# Mutating a nanobody against ribosomal protein uL24

The target was large ribosomal subunit protein uL24 from the PVC group.

Target sequence: MKMHVKRGDTVLVLSGADAGKTGKVLQVFPSQARAIVEGIRQVTRHLRKSQDYPKGAIIKKEAPLHVSKLKRQASAAKSVPPRPEKKAK

Starting nanobody, numbered sequentially rather than by an antibody scheme: QVQLVESGGGVVQAGGSLRLSCAASGSTFILEDAAWYRQAPGNVRRLVAAIELIGDRTNYEDSVRGRFTISRDNAENTVSLQMNSLKPEDTAIYYCNVIVFLIRADVYDESWGQGTQVTVSS

This is the structural model for those sequences.
């Protein structure tokens, strides 16, 4: 499956509750066309009591969202050219 | 690590129905998004249906829309594909694919089932 976003890209959210926000892509899952975007679609989950969590747990984490809701933006991060090396001579 | 076990495949006459099931087990996890793929002999694996955890939003390949229904059971960590009005063209190995959140590792991961054969005869 061809993805128009990759880990490290800055993306704009086009629709949903986070429309108009931007964030950095943390993970991609090409098989389901999903991505995890920093600060976007944060969901609070309440875990029931279990052997691993005898008192339960509350977890807040970015949920995967479909990449059709994302537009890759030109990076505002440094497009730093390689430092020129001065050759001795 | 999450393990997936698919079941419900088999041989069925055209026009018949089958229900595939995919059960997830393993260390503590949250089953997020799930999908069914299929691969016919000599072809690439293609998406059939997908379901999101949040909102239970579904998506279907055009050729199966109206005939197949994907669903999930969060209490059992199970994803199902109800396949009605089956056609010979639906013959393929069907694979379950999930995105899980591994709570202890604090990461999302992807898992695939082993595949289950569906054969639709004329």

All structures and binding outcomes below were computed, not measured.

## p.Asn97Thr + p.Tyr108Val

In the binder's CDR3, Asn97 hydrogen-bonded to target Gln32. Tyr108 lay against target Phe29, Ile36, Lys61, Glu62 and Pro64, with backbone hydrogen bonds involving Gln27 and Glu62. One would expect this mutant to bind more weakly than the parent sequence, here the starting design. It had no reliable docked arrangement, and either shortened side chain could have been responsible.

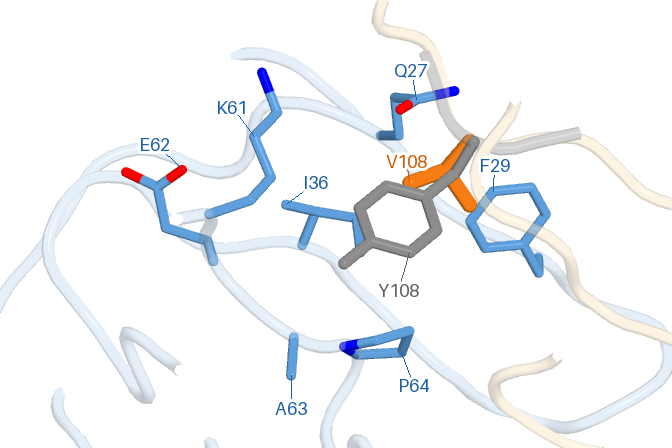
p.Tyr108Val laid onto the parent's pose near target Phe29, Ile36 and Pro64, with the old side chain gray, the new one orange and target residues blue. Here and below, any dashes link polar atoms that lie close in one sampled model; a bond that most other predictions lack is treated as absent in the text.

## p.Thr28Ser

Thr28, in CDR1, hydrogen-bonded to target Asp52 and rested against Tyr53. Computationally, the mutant bound comparably to the parent sequence. Serine kept the hydrogen bond but lost the Tyr53 contact, and binder Ile30 left target Leu47. Threonine's methyl group seemed dispensable.

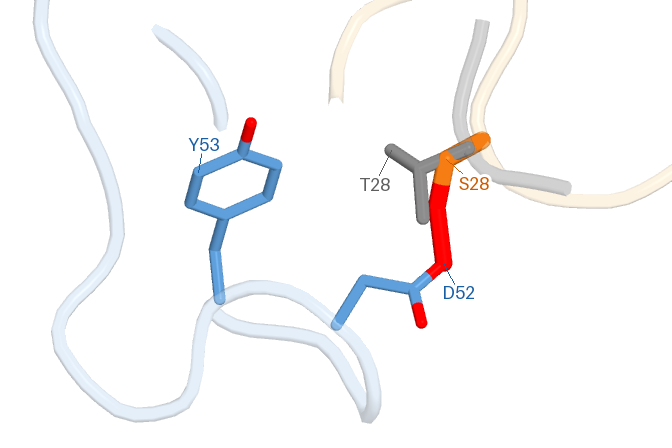
p.Thr28Ser beside target Asp52 and Tyr53.

## p.Leu53Asn

Binder Leu53, in CDR2, only grazed target Arg45. The predicted effect of the mutation on binding was favorable, and the mutant became the parent sequence. Asparagine also just brushed Arg45, so the contacts did not explain the gain. A polar residue may simply have suited this peripheral spot.

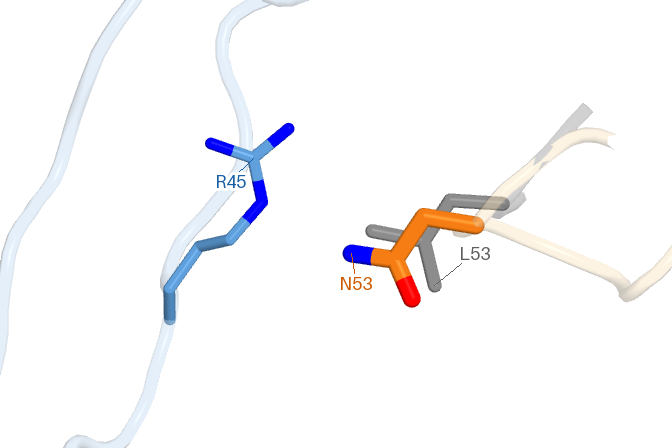
p.Leu53Asn near target Arg45.

## p.Thr28Ser with Asn53 present

Binder Thr28 still touched target Asp52 and Tyr53. Placed in the new parent sequence, serine left predicted binding about where it was. Its hydroxyl could stand in for threonine's, and only the Asp52 hydrogen bond remained.

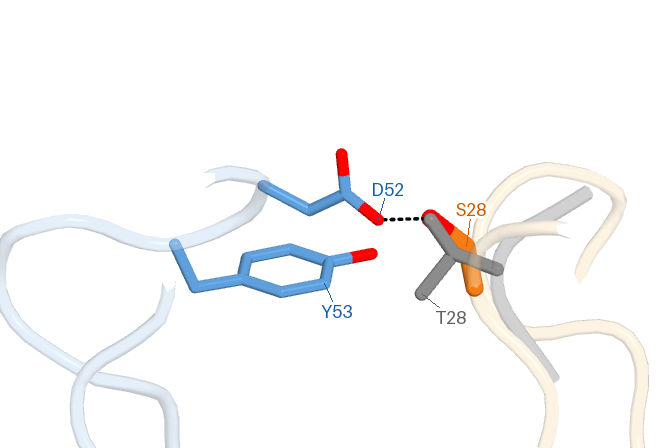
p.Thr28Ser with target Asp52 and Tyr53.

## p.Tyr108Ser

The ring of binder Tyr108 covered the target patch around Phe29, Ile36 and Pro64. Serine was likely a major setback for binding. The model no longer placed the binder with confidence, presumably because a small polar side chain could not cover this largely nonpolar surface.

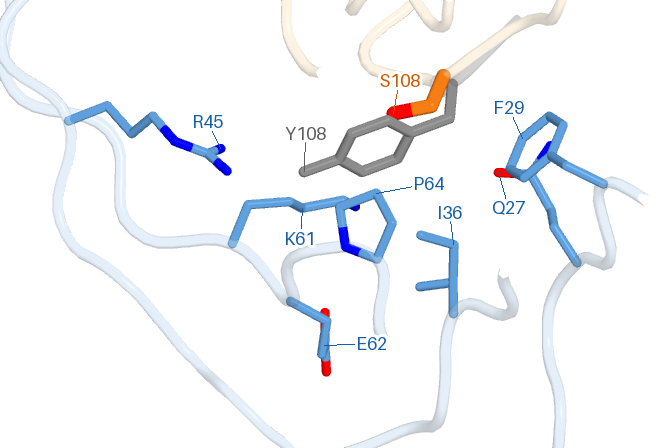
p.Tyr108Ser laid onto the parent's pose near target Phe29, Ile36, Lys61 and Pro64.

## p.Val98Thr + p.Glu110Ala

In CDR3, Val98 made marginal contact with target Gln32, while Glu110 leaned on target Phe29 and hydrogen-bonded to Ser31. One would expect this mutant to bind far more weakly than the parent sequence. No dependable pose emerged. Alanine could not supply glutamate's hydrogen bond, but the more polar residue at binder position 98 might also have unsettled the loop.

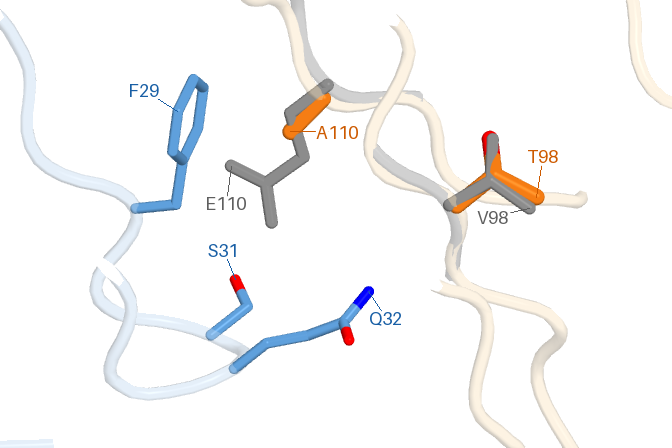
p.Val98Thr + p.Glu110Ala laid onto the parent's pose near target Phe29, Ser31 and Gln32.

## p.Phe101Met

Phe101, in CDR3, sat against target Ile59 and Lys61. Computationally, the methionine mutant bound about as well as the parent sequence. It retained only the Lys61 contact, suggesting that a flexible hydrophobic chain could replace the ring.

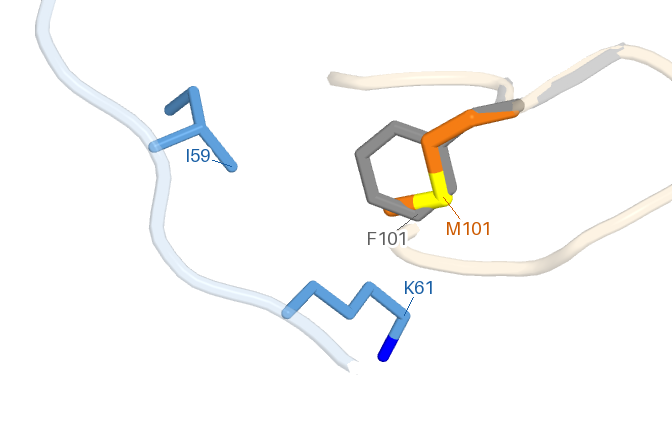
p.Phe101Met beside target Ile59 and Lys61.

## p.Ile99Phe

Ile99, in CDR3, nestled among target Phe29, Gln32 and Arg34. The computed verdict on phenylalanine was strongly unfavorable. The binder's placement became uncertain, perhaps because the rigid ring was too bulky for the space isoleucine had filled.

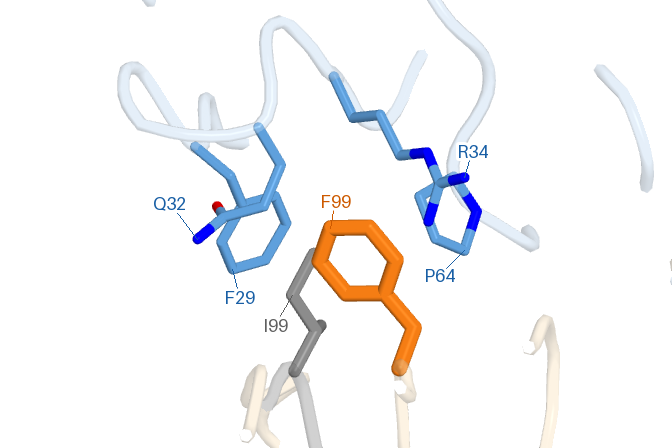
p.Ile99Phe among target Phe29, Gln32, Arg34 and Pro64.

## p.Glu32Asp

Binder Glu32, in CDR1, formed a salt bridge with target Arg45. Aspartate shifted predicted binding favorably, and this mutant became the parent sequence. The salt bridge persisted, and Asp32 also packed against target Pro64. The shorter side chain may have held the same charge in a snugger position.

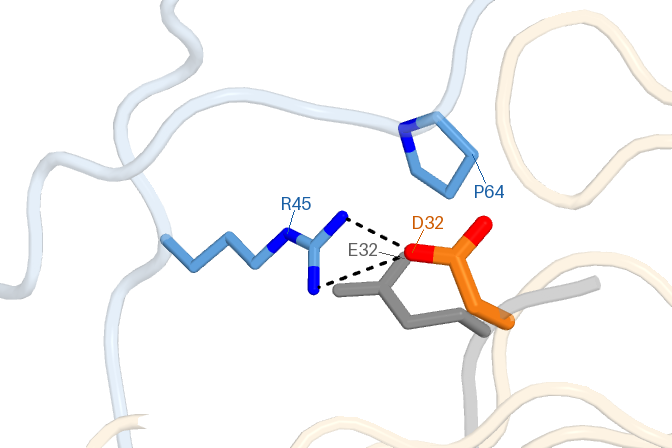
p.Glu32Asp with target Arg45 and Pro64.

## p.Asp32Gly + p.Asp106Leu

Binder Asp32 paired with target Arg45 and touched Pro64, while Asp106, in CDR3, paired with target Lys61. The double mutation was likely a severe setback for binding. No credible pose was found. Removing acidic partners from basic target residues was a plausible cause, although the mutations' separate effects remained unknown.

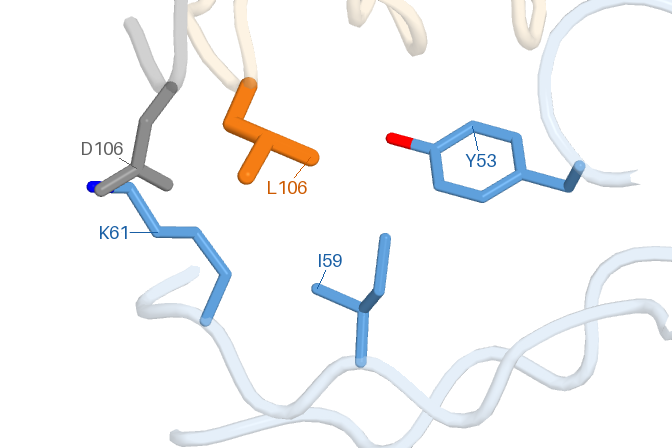
p.Asp106Leu near target Tyr53, Ile59 and Lys61.

## p.Thr28Ser + p.Tyr108Ser

Binder Thr28 contacted target Asp52 and Tyr53. Tyr108 occupied its usual patch and, in this parent sequence, also hydrogen-bonded to target Arg45. One would expect the mutant to bind much more weakly. It docked differently, with neither serine in steady contact. Since p.Thr28Ser alone had been tolerated and p.Tyr108Ser alone had not, losing the tyrosine was the probable cause.

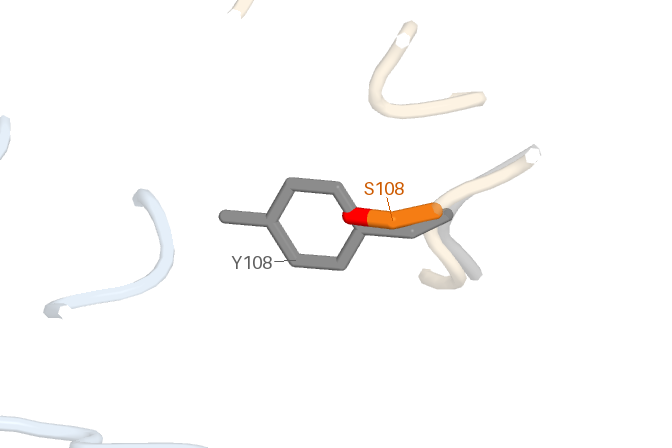
p.Tyr108Ser with the old binder laid onto the new pose, and no target residue close enough to draw.

## p.Ile99Asn

Binder Ile99 packed against target Phe29, Gln32 and Arg34. Computationally, the asparagine mutant bound far less favorably than the parent sequence. The binder adopted another pose, in which Asn99 touched and hydrogen-bonded to target Arg45. Together with the phenylalanine result, this suggested that the original site needed both nonpolar character and moderate size.

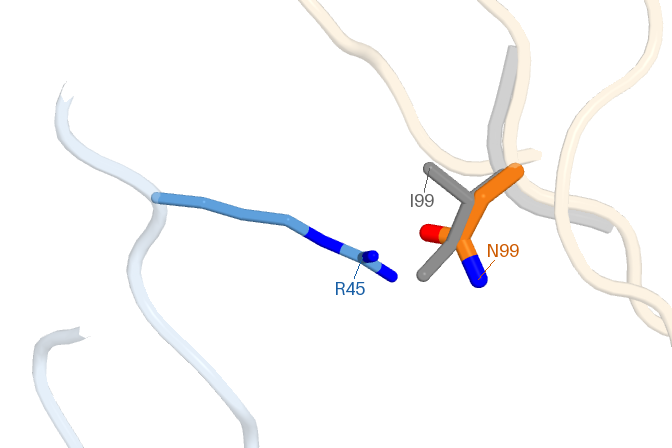
p.Ile99Asn near target Arg45, with the old binder laid onto the new pose.

## p.Ala35Ser

Ala35, in CDR1, lightly touched target Gln32 in this parent sequence. The predicted effect of serine on binding was unfavorable. The light contact was unchanged and offered no explanation, though the added hydroxyl may have lacked a good partner.

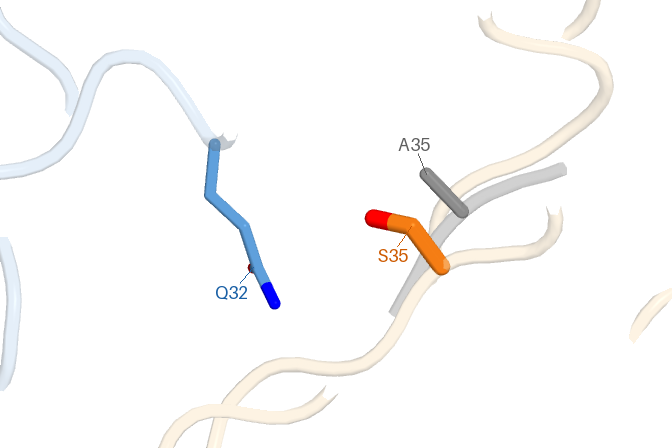
p.Ala35Ser beside target Gln32.

## p.Asp32Thr + p.Asp109Tyr

Binder Asp32 engaged target Arg45 and Pro64, whereas Asp109, in CDR3, only skimmed target Phe29. Placed in the parent sequence, these mutations shifted predicted binding sharply for the worse. In the altered pose, Thr32 grazed target Lys61 and Tyr109 had no lasting contact. Loss of the Arg45 salt bridge could account for this, as with the glycine mutant, but both mutants carried a second mutation.

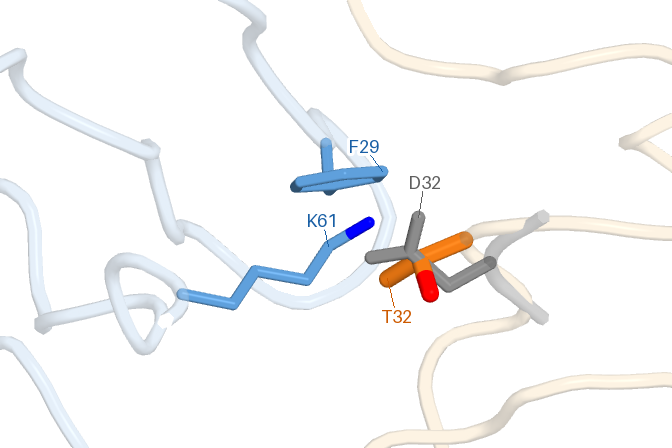
p.Asp32Thr near target Phe29 and Lys61, with the old binder laid onto the new pose.

## p.Asp33Ser

Asp33, in CDR1, formed a salt bridge with target Arg34 and a backbone hydrogen bond with target Gln32. Serine was likely a large setback for binding. It hydrogen-bonded to Gln32 but lost the salt bridge, which pointed to the negative charge as the important feature.

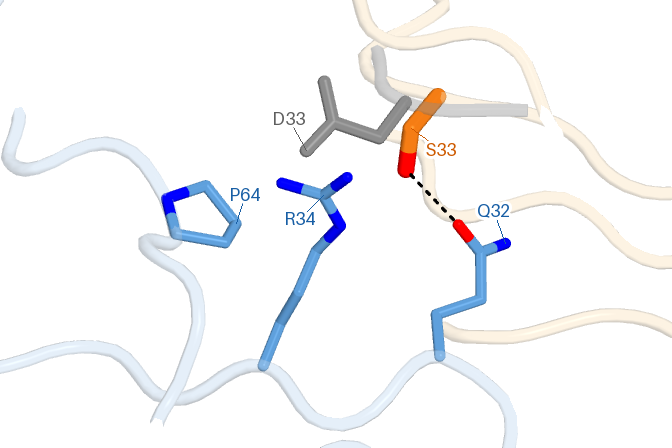
p.Asp33Ser near target Gln32, Arg34 and Pro64.

## p.Tyr108Leu

Binder Tyr108 combined broad packing around target Phe29 and Pro64 with hydrogen bonds to Gln27, Arg45 and Glu62. One would expect the leucine mutant to bind far more weakly than the parent sequence. As with valine and serine, the model could not dock it confidently. Hydrophobicity alone seemed insufficient without tyrosine's flat ring, reach or hydroxyl.

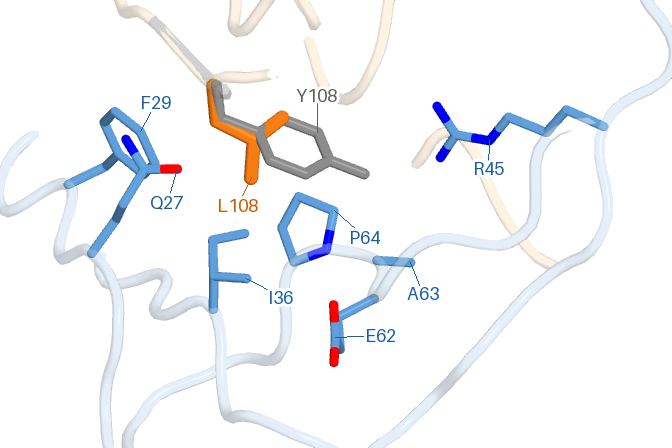
p.Tyr108Leu laid onto the parent's pose near target Phe29, Ile36, Arg45 and Pro64.

## p.Thr28Leu

Binder Thr28 hydrogen-bonded to target Asp52 and lay against Tyr53. Computationally, the leucine mutant bound on a par with the parent sequence. Leucine packed against both residues without the hydrogen bond, and binder Glu52 lost its salt bridge to target Arg41. Position 28 apparently accepted either polar or nonpolar contact.

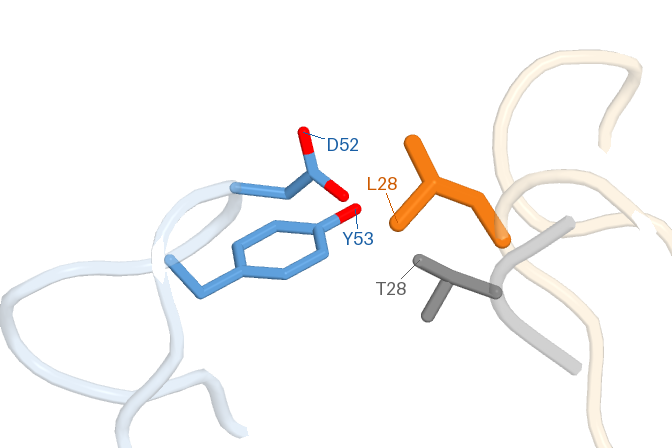
p.Thr28Leu beside target Asp52 and Tyr53.

## p.Thr28Ser + p.Arg104Glu

Binder Thr28 contacted target Asp52 and Tyr53, and Arg104, in CDR3, barely reached the same pair. The computed effect on binding was favorable, and both mutations were kept. Ser28 made a backbone hydrogen bond with Asp52 and both packed against and hydrogen-bonded to Tyr53. Glu104 also hydrogen-bonded to Tyr53, while binder Ile103 lost contact with target Leu47 and Ile59.

Serine alone had been neutral in earlier parent sequences, hinting that the charge reversal helped against this basic target. However, p.Arg104Glu was never tested alone, so the gain belonged to the pair.

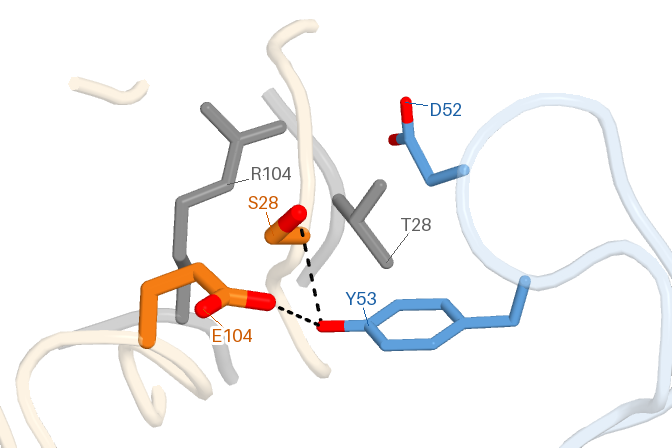
p.Thr28Ser + p.Arg104Glu with target Asp52 and Tyr53.

## The resulting design

The best design carried p.Thr28Ser + p.Glu32Asp + p.Leu53Asn + p.Arg104Glu. It had a confidently modelled interface and was predicted to bind far better than the starting nanobody.

Final sequence: QVQLVESGGGVVQAGGSLRLSCAASGSSFILDDAAWYRQAPGNVRRLVAAIENIGDRTNYEDSVRGRFTISRDNAENTVSLQMNSLKPEDTAIYYCNVIVFLIEADVYDESWGQGTQVTVSS

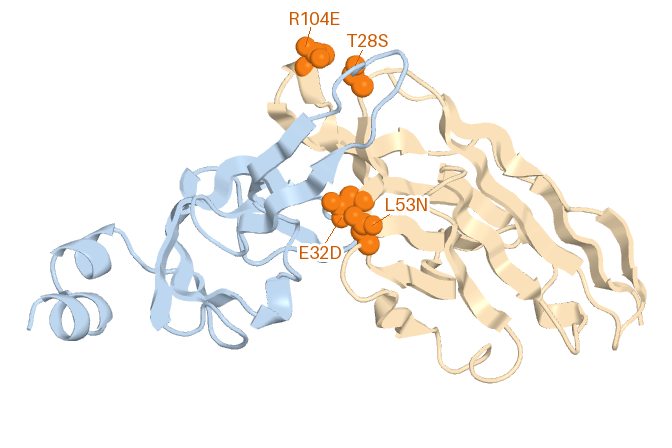
The final complex, with the target pale blue, the binder pale orange and side chains that differ from the start as orange spheres.

## What the predictions favored

The interface appeared to rest on CDR3 packing and CDR1 charge pairs. The predictions favored tyrosine at binder position 108, covering target Phe29, Ile36 and Pro64, and a medium-sized aliphatic residue, isoleucine, at 99. They favored aspartate at binder position 33 opposite target Arg34, and aspartate over glutamate at 32 opposite target Arg45.

Binder Asn97, Asp106 and Glu110 seemed worth keeping for their bonds to target Gln32, Lys61 and Ser31, respectively, although each was only changed alongside another mutation. Toward the edge, the predictions preferred asparagine at binder position 53 and Ser28 together with Glu104 near target Tyr53. Position 28 also tolerated leucine, and 101 tolerated methionine.

The changes to avoid, by these predictions, were shrinking binder Tyr108, making position 99 bulky or polar, replacing Ala35 with serine, and removing the acidic side chains that paired with the target's arginines and lysine.